# Tuning a nanobody against 7,8-dihydroneopterin aldolase

The starting design is a nanobody that sets all three CDR loops against Synechococcus 7,8-dihydroneopterin aldolase.

Target: MFSAVRPLNNNPPAAHGDAIHVEGLKVWARVGVLPEERSLGQWFVVDLTIWLDLAPAGRSDDLSLTVDYGQAVAALQACAEQVVCHTVECFSEQLLDQVGEIYGPWPVRLILRKCHPPIPGFDGSISVERWRFAG

Starting binder: EVQLQESGGGLVQAGGSLRLSCAASGRTFSIEATGWFRQAPGKEREFVAEIKWEFGNTYYADSVKGRFTISRDNAKNTVYLQMNSLKPEDTAVYYCAARVVDGGSKIYWGQGTQVTVSS

This is the structural model for those sequences.
Amino acid sequence: MFSAVRPLNNNPPAAHGDAIHVEGLKVWARVGVLPEERSLGQWFVVDLTIWLDLAPAGRSDDLSLTVDYGQAVAALQACAEQVVCHTVECFSEQLLDQVGEIYGPWPVRLILRKCHPPIPGFDGSISVERWRFAG
Amino acid sequence: EVQLQESGGGLVQAGGSLRLSCAASGRTFSIEATGWFRQAPGKEREFVAEIKWEFGNTYYADSVKGRFTISRDNAKNTVYLQMNSLKPEDTAVYYCAARVVDGGSKIYWGQGTQVTVSS
């Protein structure tokens, strides 16, 4: 496994901009520092971006030249049902591990949002953005 | 501001059944999920079952799967826990809890109802 991963802030993906976006995957998960968050759970939203050249599949309509995003959705849903973590970071790591089991070391981005964190006086959300790259 | 009231507890022989009710009042449209917890003497409170408001999905602790069923009646703002094939190990105070989102999020708890299962 190579350790040549580069910071994304150096290289906007202009030359390899093609991607599949899985947006708005709402999952219920038992994640949080508070015991109540880990017992009842709460809503999270997952956005997953998978970078690949889409032209070959687009030209040939050949399923072998693209990725099965339906399989990714199912795996993320199953992960959310089973996970128990204190942190959103831990949850995001497990979600990324599931994506890696499906696709291997593919370039992906995952955004995990805790929709209504139990923080007094705060009615927004908190999210983490995670990246994995091919070697 | 949600108030929860449990009812339906009591004494039952092993193998019997009880149905608990959790009636919600106040800003009930803000409830995302309602669940049941229980606490036996000298033990920590433990999760039993939950039902989500939006789609009605349910989730159960392993110790009660197949014996307990959680359900809801939206018209009455009430969540039920049907407890079948009761065992002495099910003896506990049963608490209803609701996760409420109204600007932020918070858990509200009922006062509890005693369930006693005799051998």

Every structure and binding outcome here is computed, with nothing measured. Numbering runs sequentially along each chain, without an antibody scheme.

The binder's Glu32, Ala33, Glu50, Lys52 and Arg99 surround target Trp28, while its Glu50 and Glu54 form salt bridges with target Arg30 and Lys26. CDR3 reaches the target's His116 loop, and binder Phe37 and Ile107 rest on a helix carrying target Leu40. Each design mutates the template, meaning the best design so far.

## Design 1: Tyr59 to Arg, Ile107 to Pro

What is the predicted binding outcome of Tyr59 to Arg with Ile107 to Pro?

Result: A large reduction. In the template, Tyr59 lies against target Arg30, and Ile107 against target Glu36 and Leu40. The variant has no reliable pose. Proline may distort the end of CDR3, but this pair cannot separate the two effects.

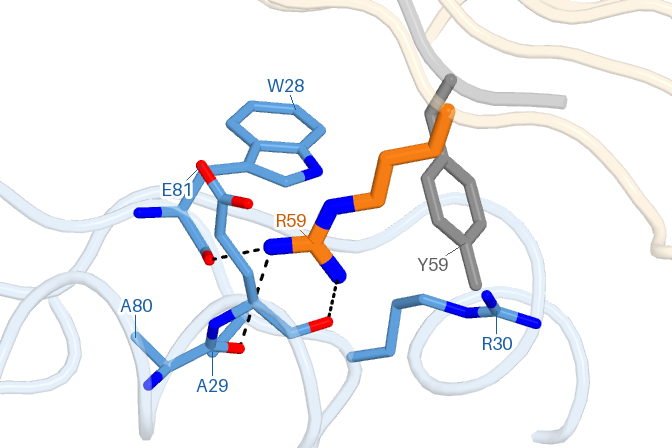
Tyr59 to Arg near target Trp28 and Arg30, with the old side chain gray, the new one orange and target residues blue. These views use one predicted model apiece and draw its polar contacts as dashes; the discussion ignores those that don't recur across predictions.

## Design 2: Ala33 to Arg, Gly104 to Ser

What do Ala33 to Arg and Gly104 to Ser mean for binding?

Result: Greatly reduced predicted binding. Ala33 sits against target Trp28, while Gly104 only grazes target Phe122 and Asp123. No dependable pose emerges, possibly because a long, charged arginine fits poorly beside the tryptophan ring.

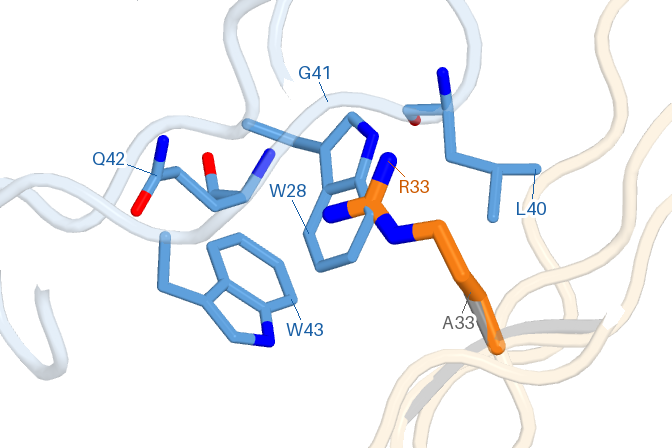
Ala33 to Arg, overlaid on the template's pose near target Trp28 and Leu40.

## Design 3: Ser105 to Gly

Would Ser105 to Gly strengthen the binder's grip?

Result: No, the modelled grip is far weaker. Ser105 touches target His116 and hydrogen-bonds to its backbone. Glycine removes the side chain and adds flexibility, which may explain why the variant cannot be placed with confidence.

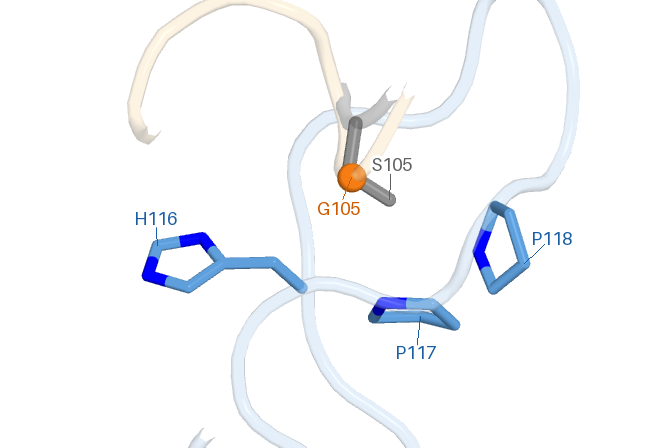
Ser105 to Gly beside target His116, Pro117 and Pro118.

## Design 4: Gly103 to Ala, Gly104 to His

Does the binder gain or lose affinity with Gly103 to Ala and Gly104 to His?

Result: It loses much of its predicted affinity, and its pose becomes uncertain. Both glycines merely brush target Phe122 and Asp123, so contacts explain little. The loop may need a backbone shape that favors glycine.

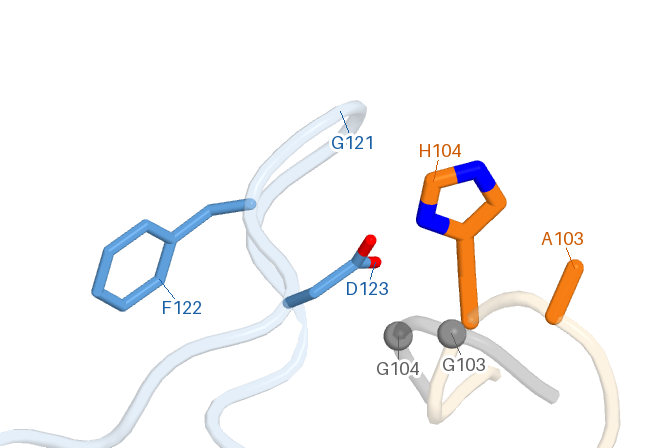
Gly103 to Ala and Gly104 to His near target Phe122 and Asp123.

## Design 5: Lys52 to Met, Glu54 to Tyr

What is the outcome of Lys52 to Met with Glu54 to Tyr?

Result: A large drop in predicted binding, with no trustworthy pose. Lys52 lies against target Trp28 and Trp43, and Glu54 pairs with target Lys26. Tyrosine cannot keep that salt bridge, a plausible cost, though methionine may contribute too.

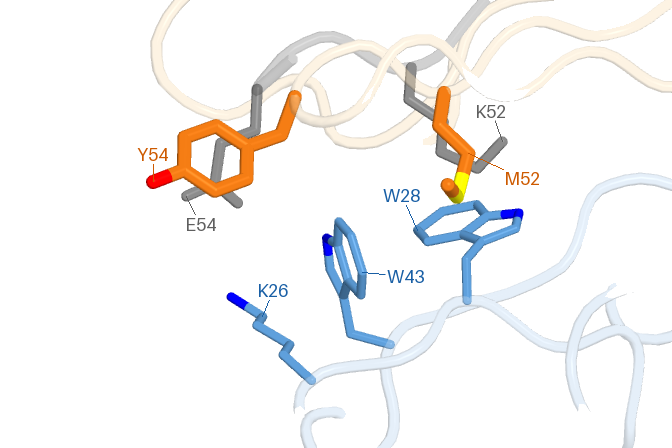
Lys52 to Met and Glu54 to Tyr near target Lys26, Trp28 and Trp43.

## Design 6: Lys52 to Thr

What is the consequence of Lys52 to Thr?

Result: Enhanced predicted binding, and this becomes the template. Like lysine, threonine touches target Trp28 and Trp43, and a shorter, uncharged side chain may suit these rings better.

Its neighbors adjust too. Binder Phe55 meets target Trp43, Glu50 hydrogen-bonds to the backbone of target Gly41, and Tyr59 shifts from target Arg30 to Trp28. Binder Arg99 loses its hydrogen bond to target His116.

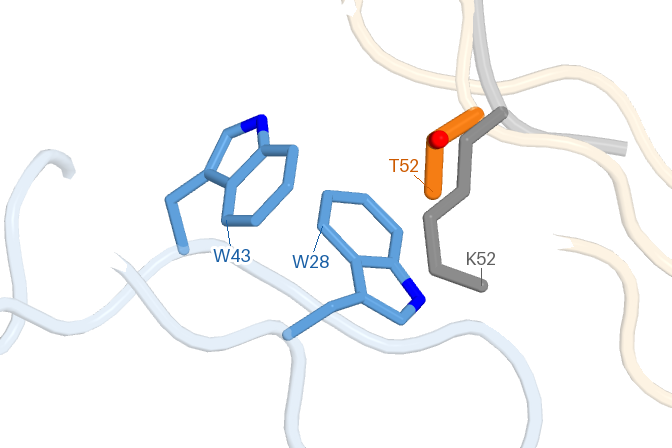
Lys52 to Thr beside target Trp28 and Trp43.

## Design 7: Glu50 to Leu, Ile107 to Lys

Would Glu50 to Leu and Ile107 to Lys tighten the grip?

Result: No, the predicted grip weakens. Leu50 still touches target Trp28 and Leu40 but cannot make glutamate's hydrogen bonds to target Trp28 and Gly41. Lys107 keeps isoleucine's contacts with target Glu36 and Leu40.

Binder Arg99 trades hydrogen bonds to the target backbone at Glu36 and Leu40 for one at His116, and binder Gly103 loses its backbone bond to target Phe122. These polar losses may outweigh some added packing.

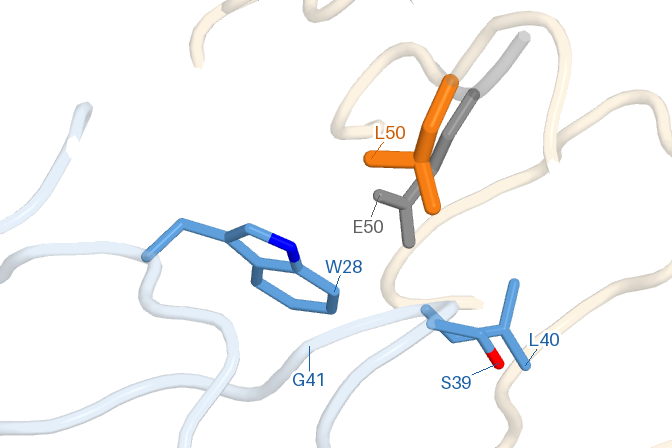
Glu50 to Leu near target Trp28, Leu40 and Gly41.

## Design 8: Glu32 to Asn, Ser105 to Gly

Is affinity gained or lost with Glu32 to Asn and Ser105 to Gly?

Result: Predicted affinity falls sharply, leaving no credible pose. In the template, Glu32 rests on target Trp28 and Trp43, and Ser105 holds target His116. The glycine mutation is damaging alone in design 3, so Asn32 may not be to blame.

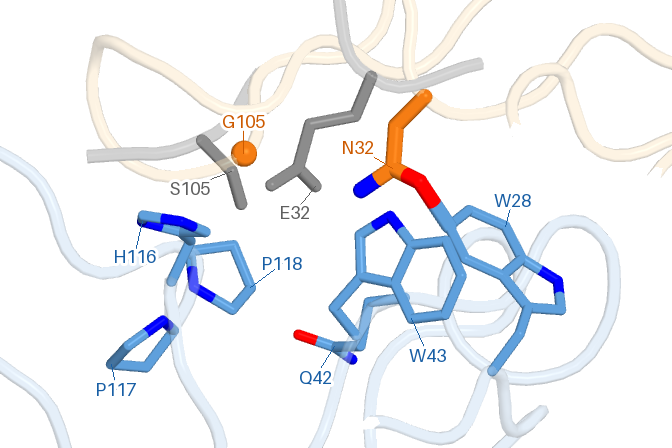
Glu32 to Asn and Ser105 to Gly near target Trp28, Trp43 and His116.

## Design 9: Tyr59 to Lys, Ile107 to Gln

How does binding fare with Tyr59 to Lys and Ile107 to Gln?

Result: A large predicted reduction, with the pose unresolved. Tyr59 covers target Trp28 in the template, and Ile107 meets target Glu36 and Leu40. Two flexible, polar replacements may supply that packing less well.

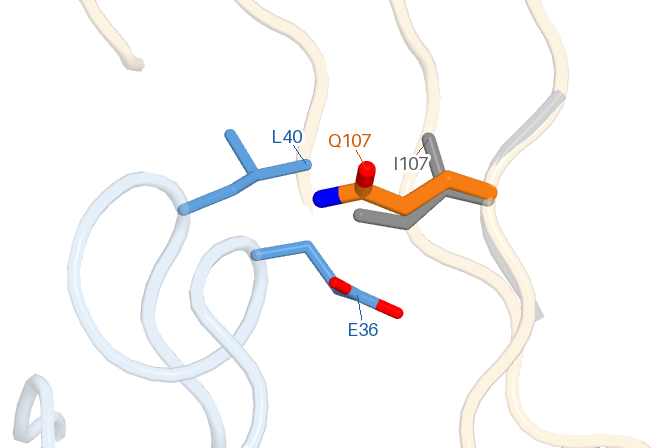
Ile107 to Gln, overlaid on the template's pose near target Glu36 and Leu40.

## Design 10: Asn57 to Val, Ser105 to Leu

What follows from Asn57 to Val with Ser105 to Leu?

Result: Much weaker computed binding and no reliable placement. Asn57 hardly reaches target Trp43, whereas Ser105 hydrogen-bonds to target His116. Leucine may give up that bond without adequate compensation, though its effect is not isolated.

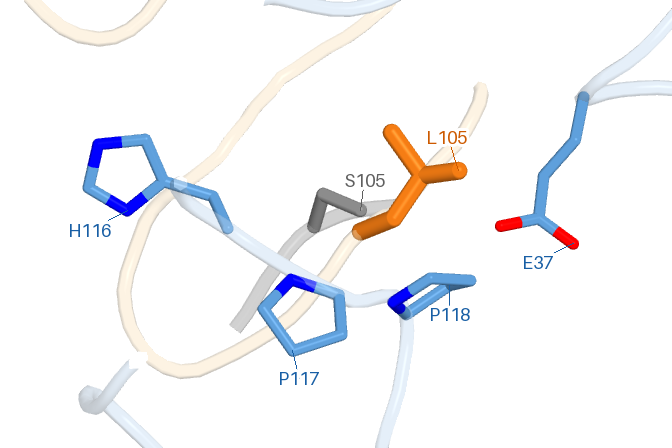
Ser105 to Leu, overlaid on the template's pose near target Glu37 and His116.

## Design 11: Glu54 to Ala, Gly104 to Pro

Would Glu54 to Ala and Gly104 to Pro give a firmer hold?

Result: No, the expected hold is far weaker and the pose uncertain. Alanine removes the salt bridge to target Lys26, while proline constrains the loop where Gly104 skims target Pro117, Ile119, Phe122 and Asp123. Either could be responsible.

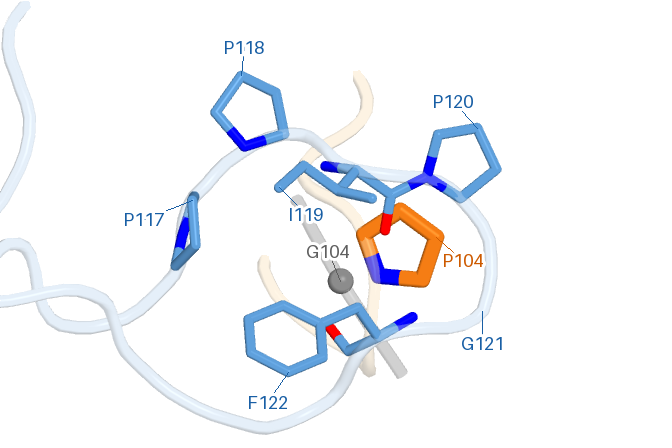
Gly104 to Pro, overlaid on the template's pose near target Pro117, Ile119 and Phe122.

## Design 12: Tyr59 to Arg

Does Tyr59 to Arg alone gain or lose affinity?

Result: Neither; predicted affinity is about the same, and the template stays. Tyrosine's contact with target Trp28 gives way to arginine lying against target Arg30, despite their like charges. This tolerance points toward proline as the problem in design 1, although the templates differ.

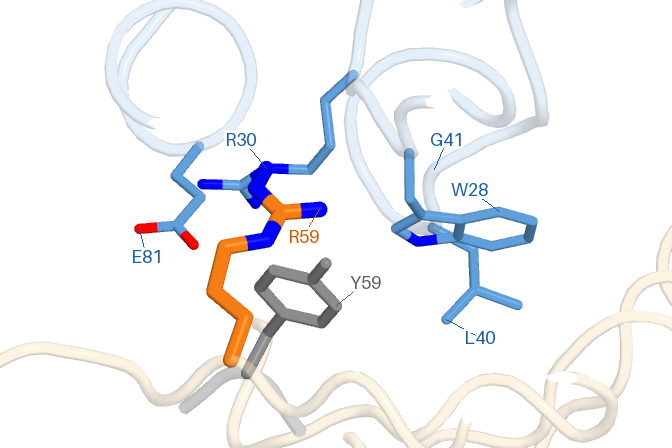
Tyr59 to Arg near target Trp28 and Arg30.

## Design 13: Glu50 to Met, Ser105 to Trp

What is the binding outcome of Glu50 to Met with Ser105 to Trp?

Result: No meaningful predicted shift, so neither is kept. Met50 retains packing against target Trp28 and Leu40 without glutamate's hydrogen bonds. Trp105 gives up target His116 but spreads across target Leu34, Glu36, Glu37 and Pro118. That broader contact may offset the lost bonds, including those from binder Arg99 to the target helix.

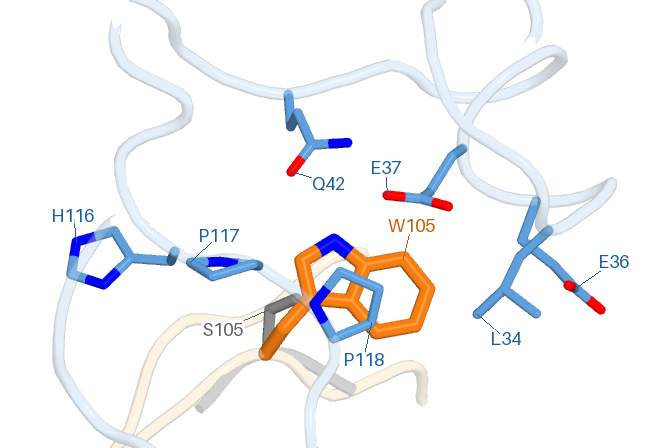
Ser105 to Trp near target Leu34, Glu36, Glu37 and Pro118.

## Design 14: Thr52 to Gln, Ile107 to Tyr

What do Thr52 to Gln and Ile107 to Tyr do to binding?

Result: They enhance predicted binding, and both join the template. Gln52 keeps target Trp28 but leaves Trp43. Tyr107 retains target Glu36 and Leu40, adds Glu37 and Pro118, and hydrogen-bonds to the Gly41 backbone, which binder Glu50 releases.

Binder Trp109 gains a hydrogen bond to target Glu36, and Arg99 regains its bond to target His116. The larger ring plausibly fills space between helix and loop, though neither mutation is tested alone.

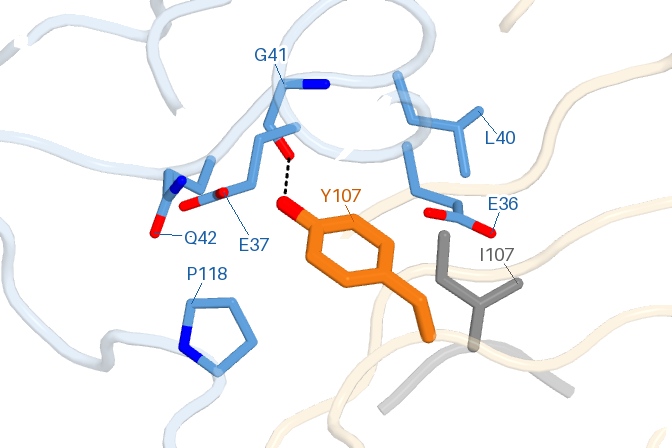
Ile107 to Tyr near target Glu36, Glu37, Leu40, Gly41 and Pro118.

## Design 15: Ala33 to Val, Gly103 to Asn

Would Ala33 to Val and Gly103 to Asn strengthen the grip?

Result: Yes, the predicted grip strengthens, and both are kept. Val33 meets target Trp28 with more nonpolar surface than alanine offers. Asn103 reaches target Asp123, where glycine has no steady contact. Either or both may help.

Meanwhile, binder Arg99 trades packing against target Trp28 for a hydrogen bond to Gln42, and binder Tyr107 reaches target Leu34 while losing its Gly41 bond.

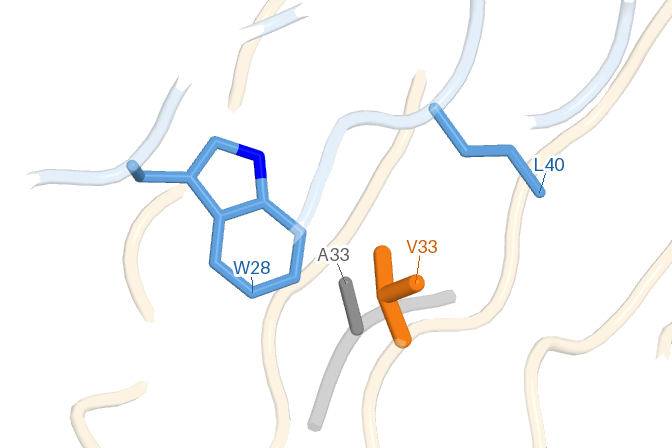
Ala33 to Val beside target Trp28 and Leu40.

## What this target wants

Design 15 is the best overall, with far better predicted binding than the start. It carries Ala33 to Val, Lys52 to Gln, Gly103 to Asn and Ile107 to Tyr.

Final binder: EVQLQESGGGLVQAGGSLRLSCAASGRTFSIEVTGWFRQAPGKEREFVAEIQWEFGNTYYADSVKGRFTISRDNAKNTVYLQMNSLKPEDTAVYYCAARVVDNGSKYYWGQGTQVTVSS

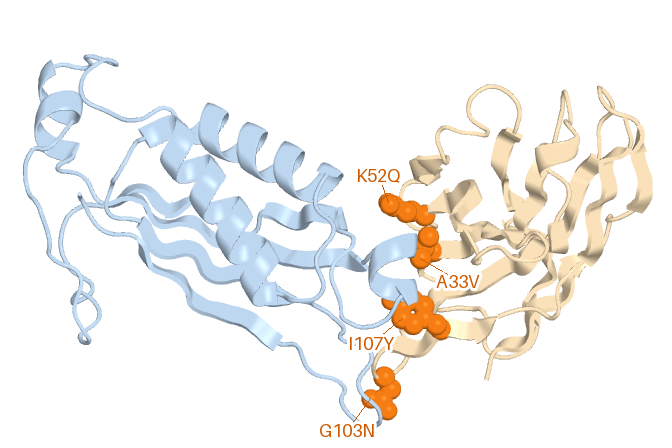
The final complex, with the target pale blue, the binder pale orange and side chains that differ from the start as orange spheres.

The predictions favor a close fit around target Trp28 and Trp43: a compact nonpolar residue at binder position 33, an uncharged polar one at 52, and packing from Glu32 and Phe55. Binder glutamates at 50 and 54 complement the target's Arg30 and Lys26.

Along the target helix, they favor aromatic side chains, with binder Tyr107 supported by framework Phe37, Phe47 and Trp109. At the target loop, binder Arg99 and Ser105 hydrogen-bond to the His116 backbone, while binder Asn103 and Gly104 meet target Asp123.

The clearest thing to avoid is glycine at binder position 105. On the weaker evidence of paired mutations, the predictions also disfavor arginine at 33, leucine at 105, proline, lysine or glutamine at 107, and replacing Glu54 or Gly104.